Mutating a minibinder against a Nocardiaceae ester cyclase

The target, a Nocardiaceae ester cyclase (possibly one domain of it): MLSQSLWPIESCGSTGGCGNRIADHDRCCGSRVGNLETPPPEGDSALDLFRSAYADPVIINDTPFTCAQLVDRARATHKAFADLEMEVVDRIDAGDKAAVAFRQSGKHVAALPMPGAVEPSGHVVSGIGMDIFTIVDDRIARIWVVSELLSQLVRG

The starting 64-residue minibinder: QPLTEKEEPKLMLKEAIRLFNEGMRSGKFSVEKLFDQLVEKFGSSPEKRALIKETIRGIILFMQ

Predicted starting complex, target first:
Amino acid sequence: MLSQSLWPIESCGSTGGCGNRIADHDRCCGSRVGNLETPPPEGDSALDLFRSAYADPVIINDTPFTCAQLVDRARATHKAFADLEMEVVDRIDAGDKAAVAFRQSGKHVAALPMPGAVEPSGHVVSGIGMDIFTIVDDRIARIWVVSELLSQLVRG
Amino acid sequence: QPLTEKEEPKLMLKEAIRLFNEGMRSGKFSVEKLFDQLVEKFGSSPEKRALIKETIRGIILFMQ
Repeated sequence: MLSQSLWPIESCGSTGGCGNRIADHDRCCGSRVGNLETPPPEGDSALDLFRSAYADPVIINDTPFTCAQLVDRARATHKAFADLEMEVVDRIDAGDKAAVAFRQSGKHVAALPMPGAVEPSGHVVSGIGMDIFTIVDDRIARIWVVSELLSQLVRG
Repeated sequence: QPLTEKEEPKLMLKEAIRLFNEGMRSGKFSVEKLFDQLVEKFGSSPEKRALIKETIRGIILFMQ
């Protein structure tokens, strides 16, 4: 869920959450999906937080993921990357669609929990990504995403 | 030649990323097409299909 406000957008990830801002402005969805600057809270409250922003399941690049899987992804991302940062650099809202351009970076310090994952390089990876969101009932129901991170993580 | 158990997932991930990027650049990406392409290259046994599925899901979930 993305929104325009009179305030800088970049603070969503750095403040650890997007509660009230999500309710009124549809923002912070990239930060919540990636949880690039703040790990999800421990325990069951993380699932409720994700369900407040996403449909359960959400369709990402044509593939369904439950909110529980997104919580697990966020926790794994914070273990694999140190010094995570994210910045929304541009945004367009068009009815039930929103598009976001973002920068993200982190130091690759552990393998991601997926088949074939390579050993961490210890290098900072960074890049620009783009999301297109579809919003249903004030929740993100679909994401199309492309980012430069994919190419940087498989360098041998 | 057959791939070792630890070599095959790494090669599959590398190929899956290449095909994923090709589909995105061409504007003709779909998960079904990517899955079918990987089945054609790596095999169609239940074990291979499960590995392919988890590889694609990992790319989407962690590497975007």

The site included the target's Leu112 to Gly116 loop, a strand patch around Phe65, another around Trp144 and Val145, and helical residues such as Arg73, Ala76 and Leu150. The binder covered it mainly with helices 1 and 3 and its C-terminal tail. Nothing was measured: all structures and outcomes here were computed predictions. Each mutant was made from the best design so far, called the template.

Mutant 1 was p.Val31Arg + p.Leu51Trp. Val31, in helix 2, had touched target Asp62, and Leu51, in helix 3, target Pro115. This pair vs. the template: predicted weaker. Arg31 hydrogen-bonded to target Thr63 and Trp51 stayed on the proline, but helix 1 lost contacts while gaining others, perhaps an unfavorable trade.

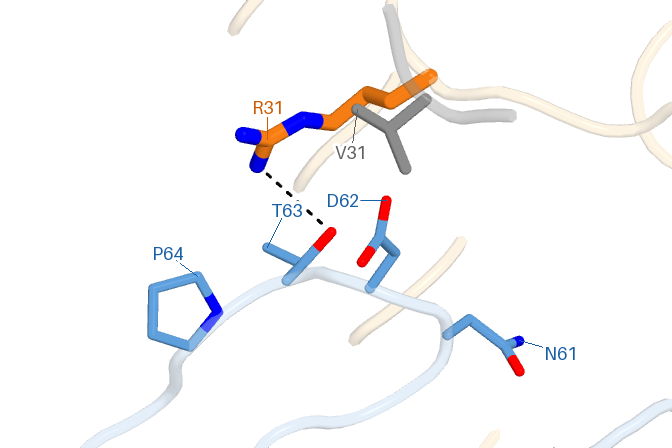
Binder p.Val31Arg beside target Asp62 and Thr63, with the old side chain gray, the new one orange and target residues blue. Here and below, any dashes link polar atoms that lie close in one sampled model; a bond that most other predictions lack is treated as absent in the text.

Mutant 2 was p.Glu54Phe + p.Gly58Trp, both in helix 3. Glu54 had rested on target Pro115, while Gly58 grazed target Met114. Judged against the template, these conferred diminished predicted binding. Phe54 kept the proline contact and Trp58 reached target Pro113 and Met114, but binder Met63 left target Met114 and Leu150. A large ring replacing glycine may have crowded its neighbors.

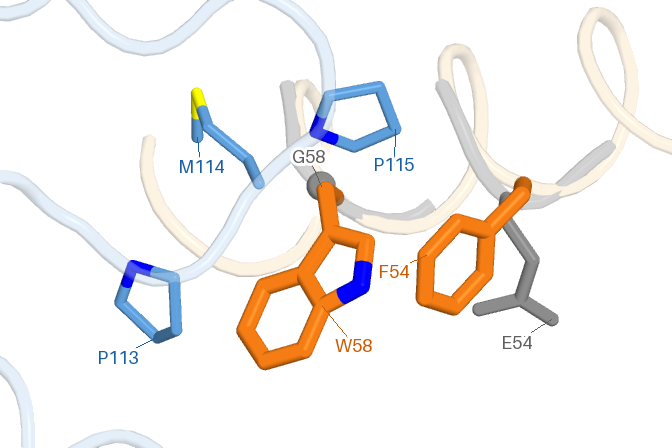
Binder p.Glu54Phe + p.Gly58Trp with target Pro113, Met114 and Pro115.

Mutant 3 was p.Thr55Phe + p.Phe62Trp, also in helix 3. Thr55 had brushed target Met114 and Pro115, and Phe62 sat among target Arg73, Ala76, Leu112, Pro113 and Met114. Owing to these mutations, the modelled complex weakened greatly. Phe55 met target Pro115 and Trp62 added target Thr77, but binder Phe20 and Ile59 lost target Leu150. The combined bulk probably fitted poorly.

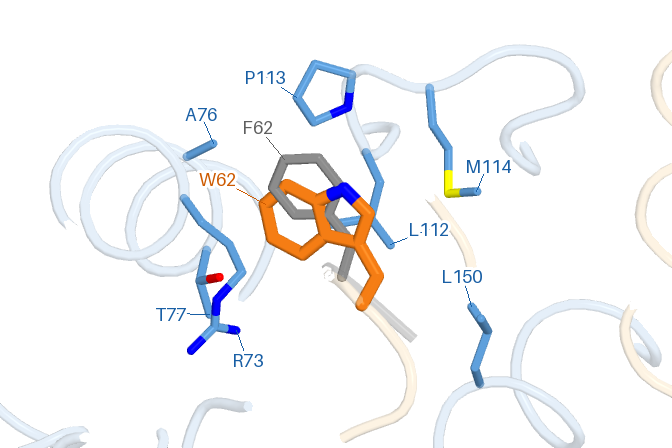
Binder p.Phe62Trp among target Arg73, Ala76, Thr77 and Leu112.

Mutant 4 was p.Phe20Met + p.Ile59Asn + p.Phe62Ser. Phe20, in helix 1, and Ile59, in helix 3, had both touched target Leu150, while Phe62 filled its pocket. The trio vs. the template: predicted far weaker. No reliable binding arrangement emerged, plausibly because polar side chains at 59 and 62 removed much of the helix's hydrophobic face.

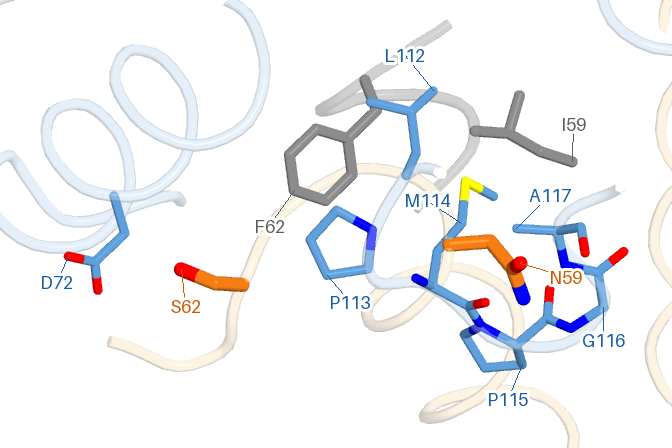
Binder p.Ile59Asn + p.Phe62Ser, overlaid on the template's pose, near target Leu112 to Ala117.

Mutant 5 was p.Phe29Ile + p.Gly58Phe. Loop residue Phe29 had leaned on target Trp144, and Gly58 scarcely reached target Met114. Judged against the template, the pair reduced predicted binding. Ile29 only skimmed the tryptophan, while Phe58 covered target Pro113 and Met114. Binder Met63 again lost that methionine, suggesting that rings at 58 competed for space already in use.

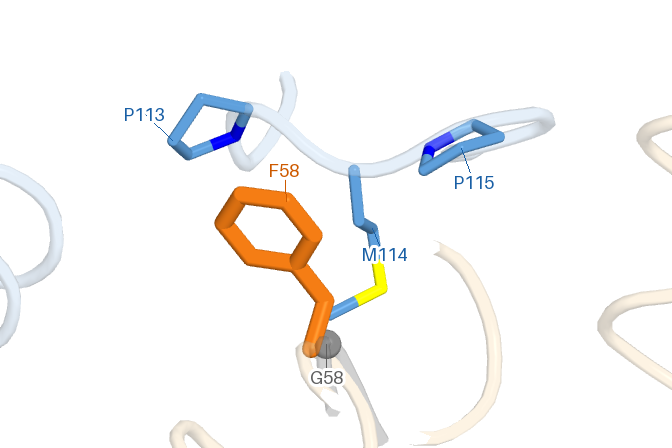
Binder p.Gly58Phe with target Pro113, Met114 and Pro115.

Mutant 6 was p.Ile59Val + p.Phe62Tyr. Ile59 had lain against target Leu150, and Phe62 between target Arg73 and the Leu112 loop. Owing to this pair, the modelled complex strengthened, and it became the template. Val59 made only glancing contacts, while Tyr62 kept most of the pocket and exchanged target Met114 for Leu150. Keeping a single aromatic ring while trimming its neighbor may have improved the seating, though neither mutation was tested alone.

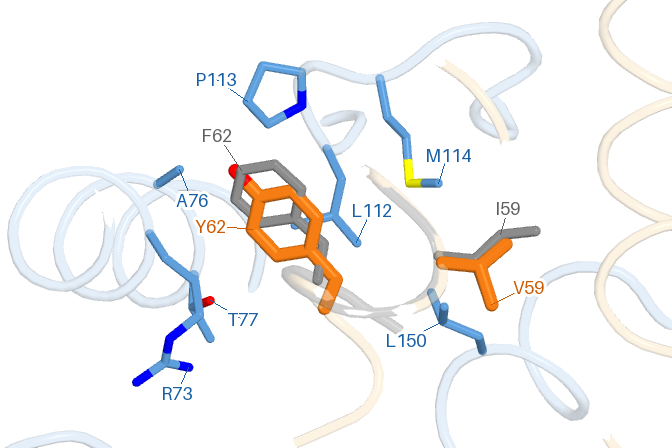
Binder p.Ile59Val + p.Phe62Tyr among target Arg73, Leu112, Met114 and Leu150.

Mutant 7 was p.Pro9Trp + p.Lys10Leu + p.Val31Ala. Early in helix 1, Pro9 had grazed target Pro115 and Gly116, and Lys10 touched that glycine. Val31 now lightly met target Asn61 to Thr63. These three vs. the template: predicted far weaker. The binder could not be placed with confidence, a change that those modest contacts did not explain.

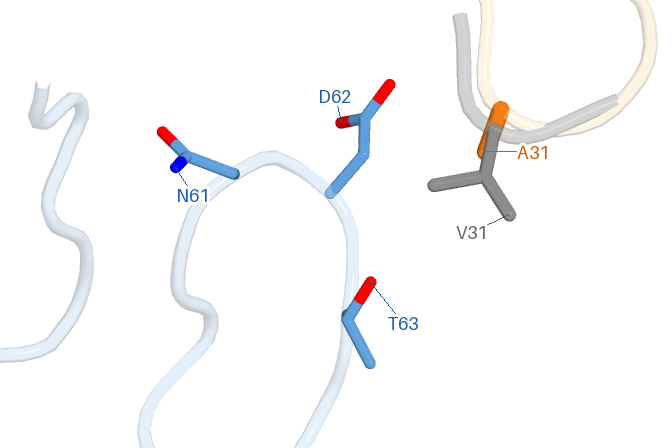
Binder p.Val31Ala, overlaid on the template's pose, near target Asn61, Asp62 and Thr63.

Mutant 8 was p.Lys10Asn + p.Gln64Arg. Lys10 had contacted target Gly116, and the terminal Gln64 target Val145. Judged against the template, they conferred essentially no change in predicted binding and were not kept. Asn10 hydrogen-bonded to the glycine's backbone. Arg64 formed a salt bridge with target Asp131, made a backbone hydrogen bond to target Arg73 and reached target Met86 and Phe102. The cost of burying charged groups may have offset these gains.

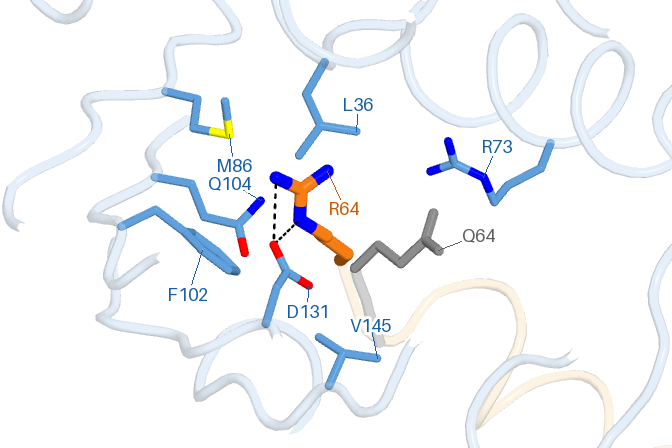
Binder p.Gln64Arg among target Met86, Phe102, Asp131 and Val145.

Mutant 9 was p.Ile17Arg + p.Met63Arg + p.Gln64Phe. Ile17, in helix 1, had covered target Leu150, Ser151 and Val154. Met63 now lay along target Val145 to Ser147, with a backbone hydrogen bond to the serine, and Gln64 touched target Val145. Owing to these mutations, the predicted complex weakened sharply. It had no dependable pose, probably because two arginines were poor partners for largely nonpolar surfaces.

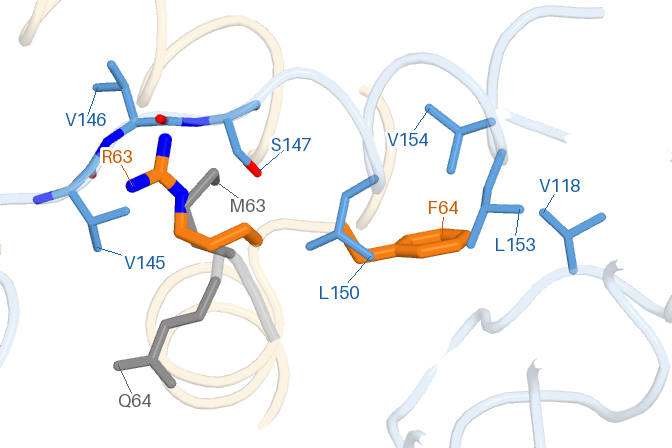
Binder p.Met63Arg + p.Gln64Phe, overlaid on the template's pose, near target Val145, Ser147 and Leu150.

Mutant 10 was p.Pro9Thr + p.Phe20His. Pro9 had barely reached target Pro115 and Gly116, and Phe20 in this template rested on target Asn61 and Val146. This pair vs. the template: predicted stronger, so both were carried forward. Thr9 settled onto the proline and glycine, and His20 hydrogen-bonded to target Asn61, suggesting that a polar ring suited that amide. Binder Arg57 and Gln64 also gained hydrogen bonds, to target Gln69 and Asp131 respectively.

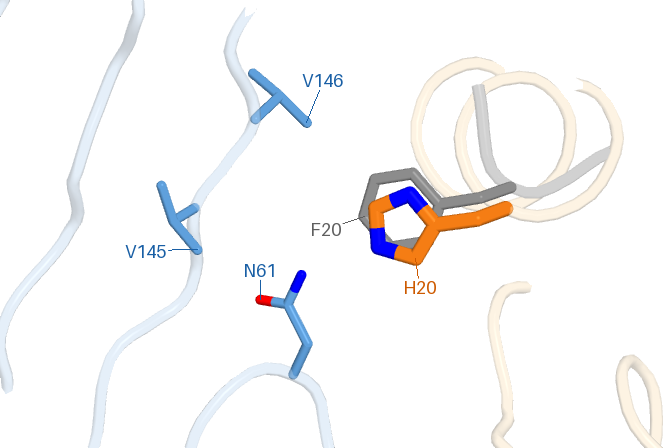
Binder p.Phe20His with target Asn61, Val145 and Val146.

Mutant 11 was p.Ile60Leu + p.Leu61Lys, in helix 3. Binder Ile60 had nestled against target Ile60, Asn61, Thr63 and Phe65, and binder Leu61 against target Phe65 and Arg73. Judged against the template, these greatly diminished predicted binding. Leu60 hardly touched the strand, and Lys61 held only target Arg73. The binder shifted and lost its His20 hydrogen bond. Poorer packing and a positive charge beside arginine were likely causes.

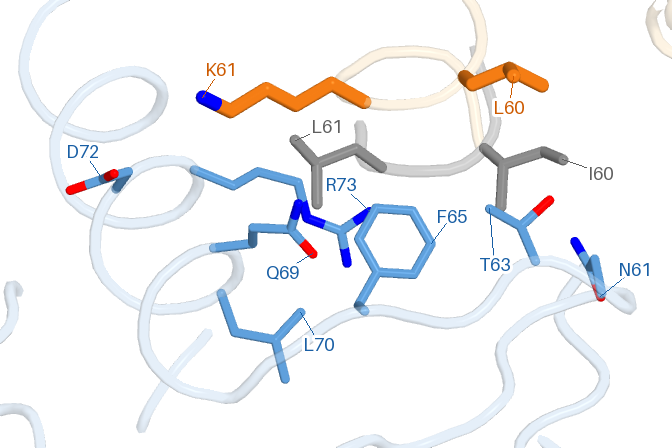
Binder p.Ile60Leu + p.Leu61Lys near target Thr63, Phe65 and Arg73.

Mutant 12 was p.Ser30Leu + p.Glu54Leu + p.Leu61Val. Loop residue Ser30 had brushed target Asp62, Glu54 touched target Pro115, and Leu61 bridged target Phe65 and Arg73. Owing to the trio, the modelled complex weakened greatly. Leu30 found no lasting partner, Leu54 stayed on the proline, and Val61 kept the arginine but lost the phenylalanine as the pose moved. Valine, though hydrophobic, may have been too short to span both.

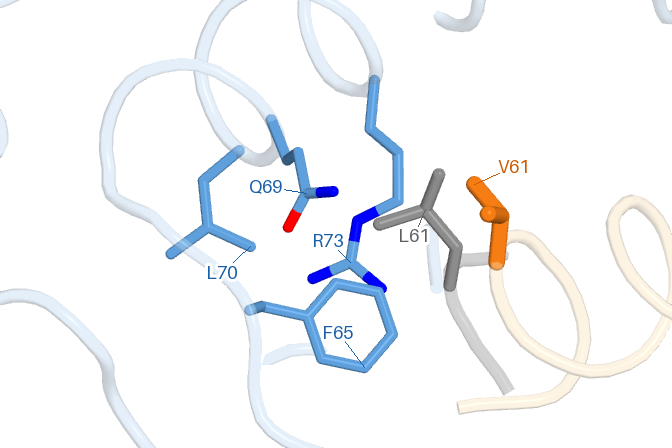
Binder p.Leu61Val with target Phe65, Gln69, Leu70 and Arg73.

Mutant 13 was p.Lys14Glu + p.Tyr62Leu. Lys14, in helix 1, had touched target Val154, and Tyr62 occupied the pocket beside target Ala76. The pair vs. the template: predicted weaker. Glu14 made no stable contact, and Leu62 gained target Met114 but lost Ala76 and Pro113. Leucine probably filled the pocket less completely than a ring, although either mutation could have contributed.

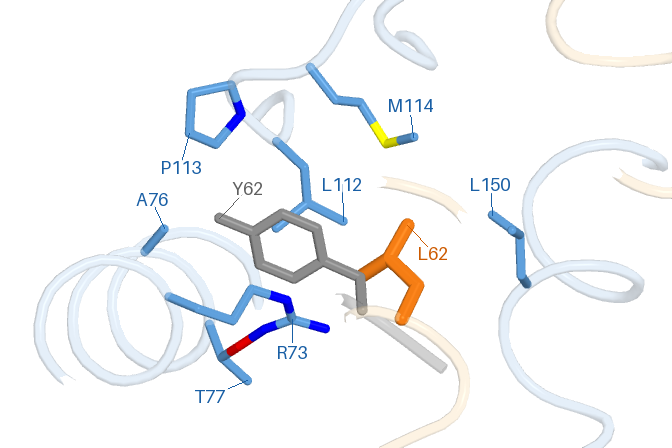
Binder p.Tyr62Leu among target Arg73, Ala76, Pro113 and Met114.

Mutant 14 was p.Ile17Val + p.Met24Ile + p.Arg25Leu, all in helix 1. Ile17 had contacted target Leu150, Ser151 and Val154, Met24 lay on target Trp144 and Val146, and Arg25 had no steady partner. Judged against the template, these conferred improved predicted binding, giving a new template. Val17 released target Val154, Ile24 kept both contacts, and Leu25 grazed target Val146. Binder Asn21 gained that valine and a hydrogen bond to the target's Ser147 backbone. The helix may have seated better, outweighing hydrogen bonds lost by binder Arg57.

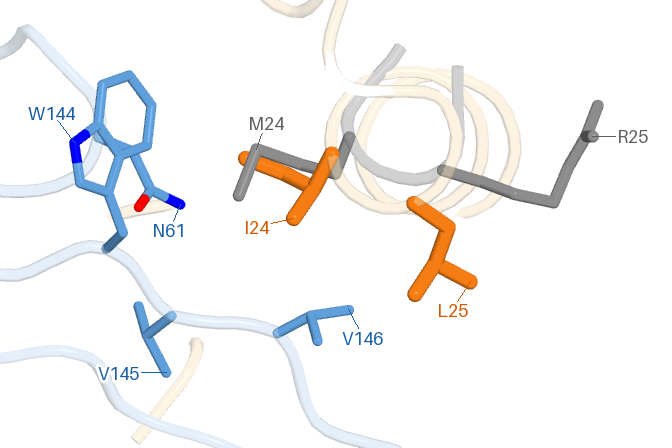
Binder p.Met24Ile + p.Arg25Leu near target Trp144 and Val146.

Mutant 15 was p.Lys10Trp + p.Lys14Phe + p.Met63Trp. The lysines had touched target Gly116 and Val154 respectively, and Met63 followed target Val145 to Ser147. Owing to these mutations, the computed complex weakened severely. No trustworthy pose remained to inspect, but rigid rings may not have fitted where slender, flexible chains had lain.

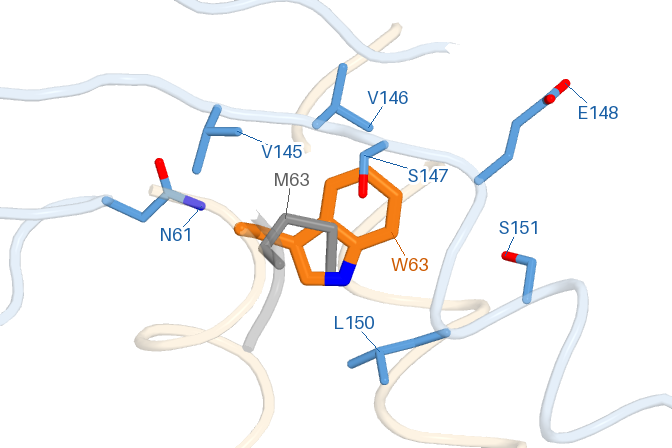
Binder p.Met63Trp, overlaid on the template's pose, near target Val145, Val146 and Ser147.

Mutant 16 was p.Leu25Phe + p.Ile60Leu. Leu25 had skimmed target Val146, and binder Ile60 sat on the patch from target Ile60 to Phe65. This pair vs. the template: predicted weaker. Phe25 had no consistent contact, Leu60 retained only target Phe65, and the binder moved, pulling its Val17 off target Leu150 and Ser151. Both mutants carrying Leu60 shifted, suggesting that isoleucine's branching mattered.

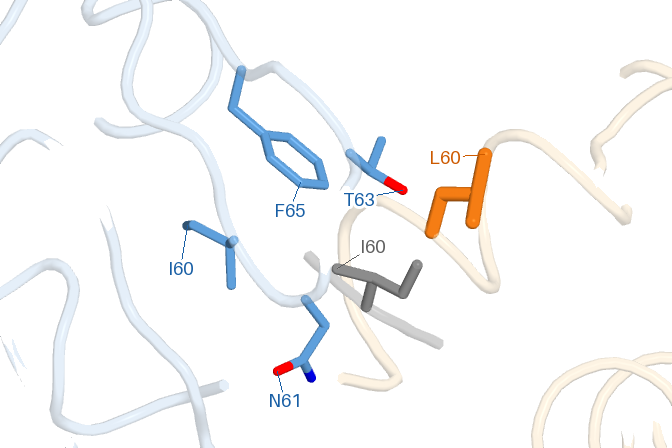
Binder p.Ile60Leu with target Ile60, Asn61, Thr63 and Phe65.

Mutant 17 was p.Val31Phe + p.Arg57Tyr + p.Met63Phe. Val31 had grazed target Asn61 and Thr63, Arg57 in helix 3 touched target Phe65, and Met63 lined target Val145 to Ser147. Judged against the template, the trio lowered predicted binding. Phe31 and Tyr57 both reached target Thr63, but Phe63 left the strand for target Leu150. Hydrogen bonds to target Ser147 and Asp131 disappeared, probably costing more than the rings added.

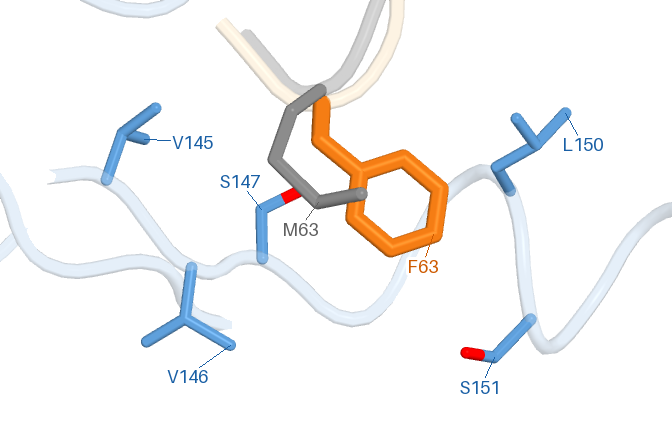
Binder p.Met63Phe near target Val145, Ser147 and Leu150.

Mutant 18 was p.Lys10Glu + p.Arg57Met + p.Leu61Glu. Lys10 had met target Gly116, while Arg57 and Leu61 shared target Phe65, the leucine also touching target Arg73. Owing to these mutations, the modelled complex weakened greatly. Glu10 and Met57 lost steady contact, Glu61 made only a backbone hydrogen bond to target Arg73, and the pose shifted. No salt bridge appeared, and uncovering target Phe65 was a likely penalty.

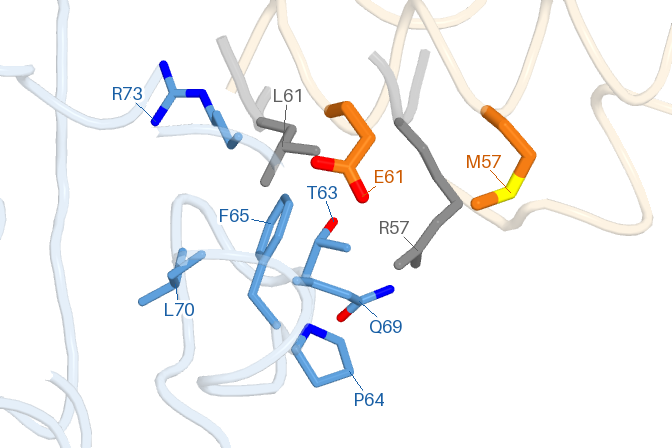
Binder p.Arg57Met + p.Leu61Glu near target Phe65, Gln69 and Arg73.

The best design overall was mutant 14, with a confidently modelled interface and far better predicted binding than the start. It carried p.Pro9Thr + p.Ile17Val + p.Phe20His + p.Met24Ile + p.Arg25Leu + p.Ile59Val + p.Phe62Tyr.

Its sequence: QPLTEKEETKLMLKEAVRLHNEGILSGKFSVEKLFDQLVEKFGSSPEKRALIKETIRGVILYMQ

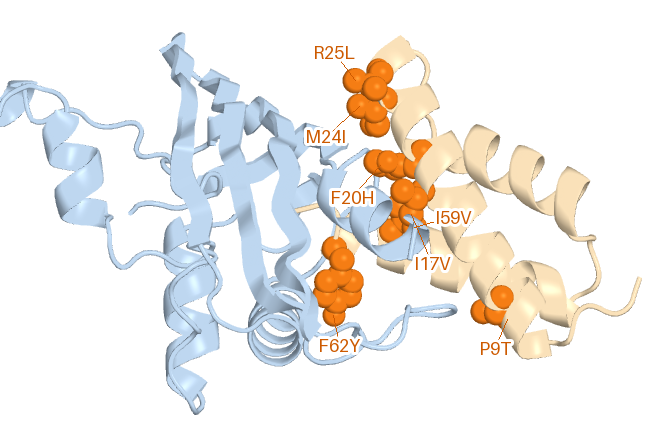
The whole final complex, with the target pale blue, the binder pale orange and side chains that differ from the start as orange spheres.

Because mutations always came in groups, preferences at single positions remained inferences. The predictions favored an interface centered on the binder's C-terminal end: isoleucine at 60 on the target's Phe65 patch, leucine at 61 spanning target Phe65 and Arg73, and a single aromatic ring at 62, best seen as tyrosine paired with valine at 59. In the tail, they favored a flexible methionine at 63 along target Val145 to Ser147 and a polar residue at 64 able to bond with target Asp131.

Along helix 1, the favored combination had threonine at 9 on the target's Pro115 loop, compact hydrophobic residues at 17 and 24 against target Leu150 and Trp144 respectively, and hydrogen-bonding side chains at 20 and 21 for target Asn61, Ser147 and Ser151. The predictions disfavored mutants with rings at 58 or 63, leucine at 60, charge at 17, 61 or 63, valine at 61, or tryptophan, leucine or serine at 62. Overall, they favored preserving a close fit over adding bulk for extra contacts.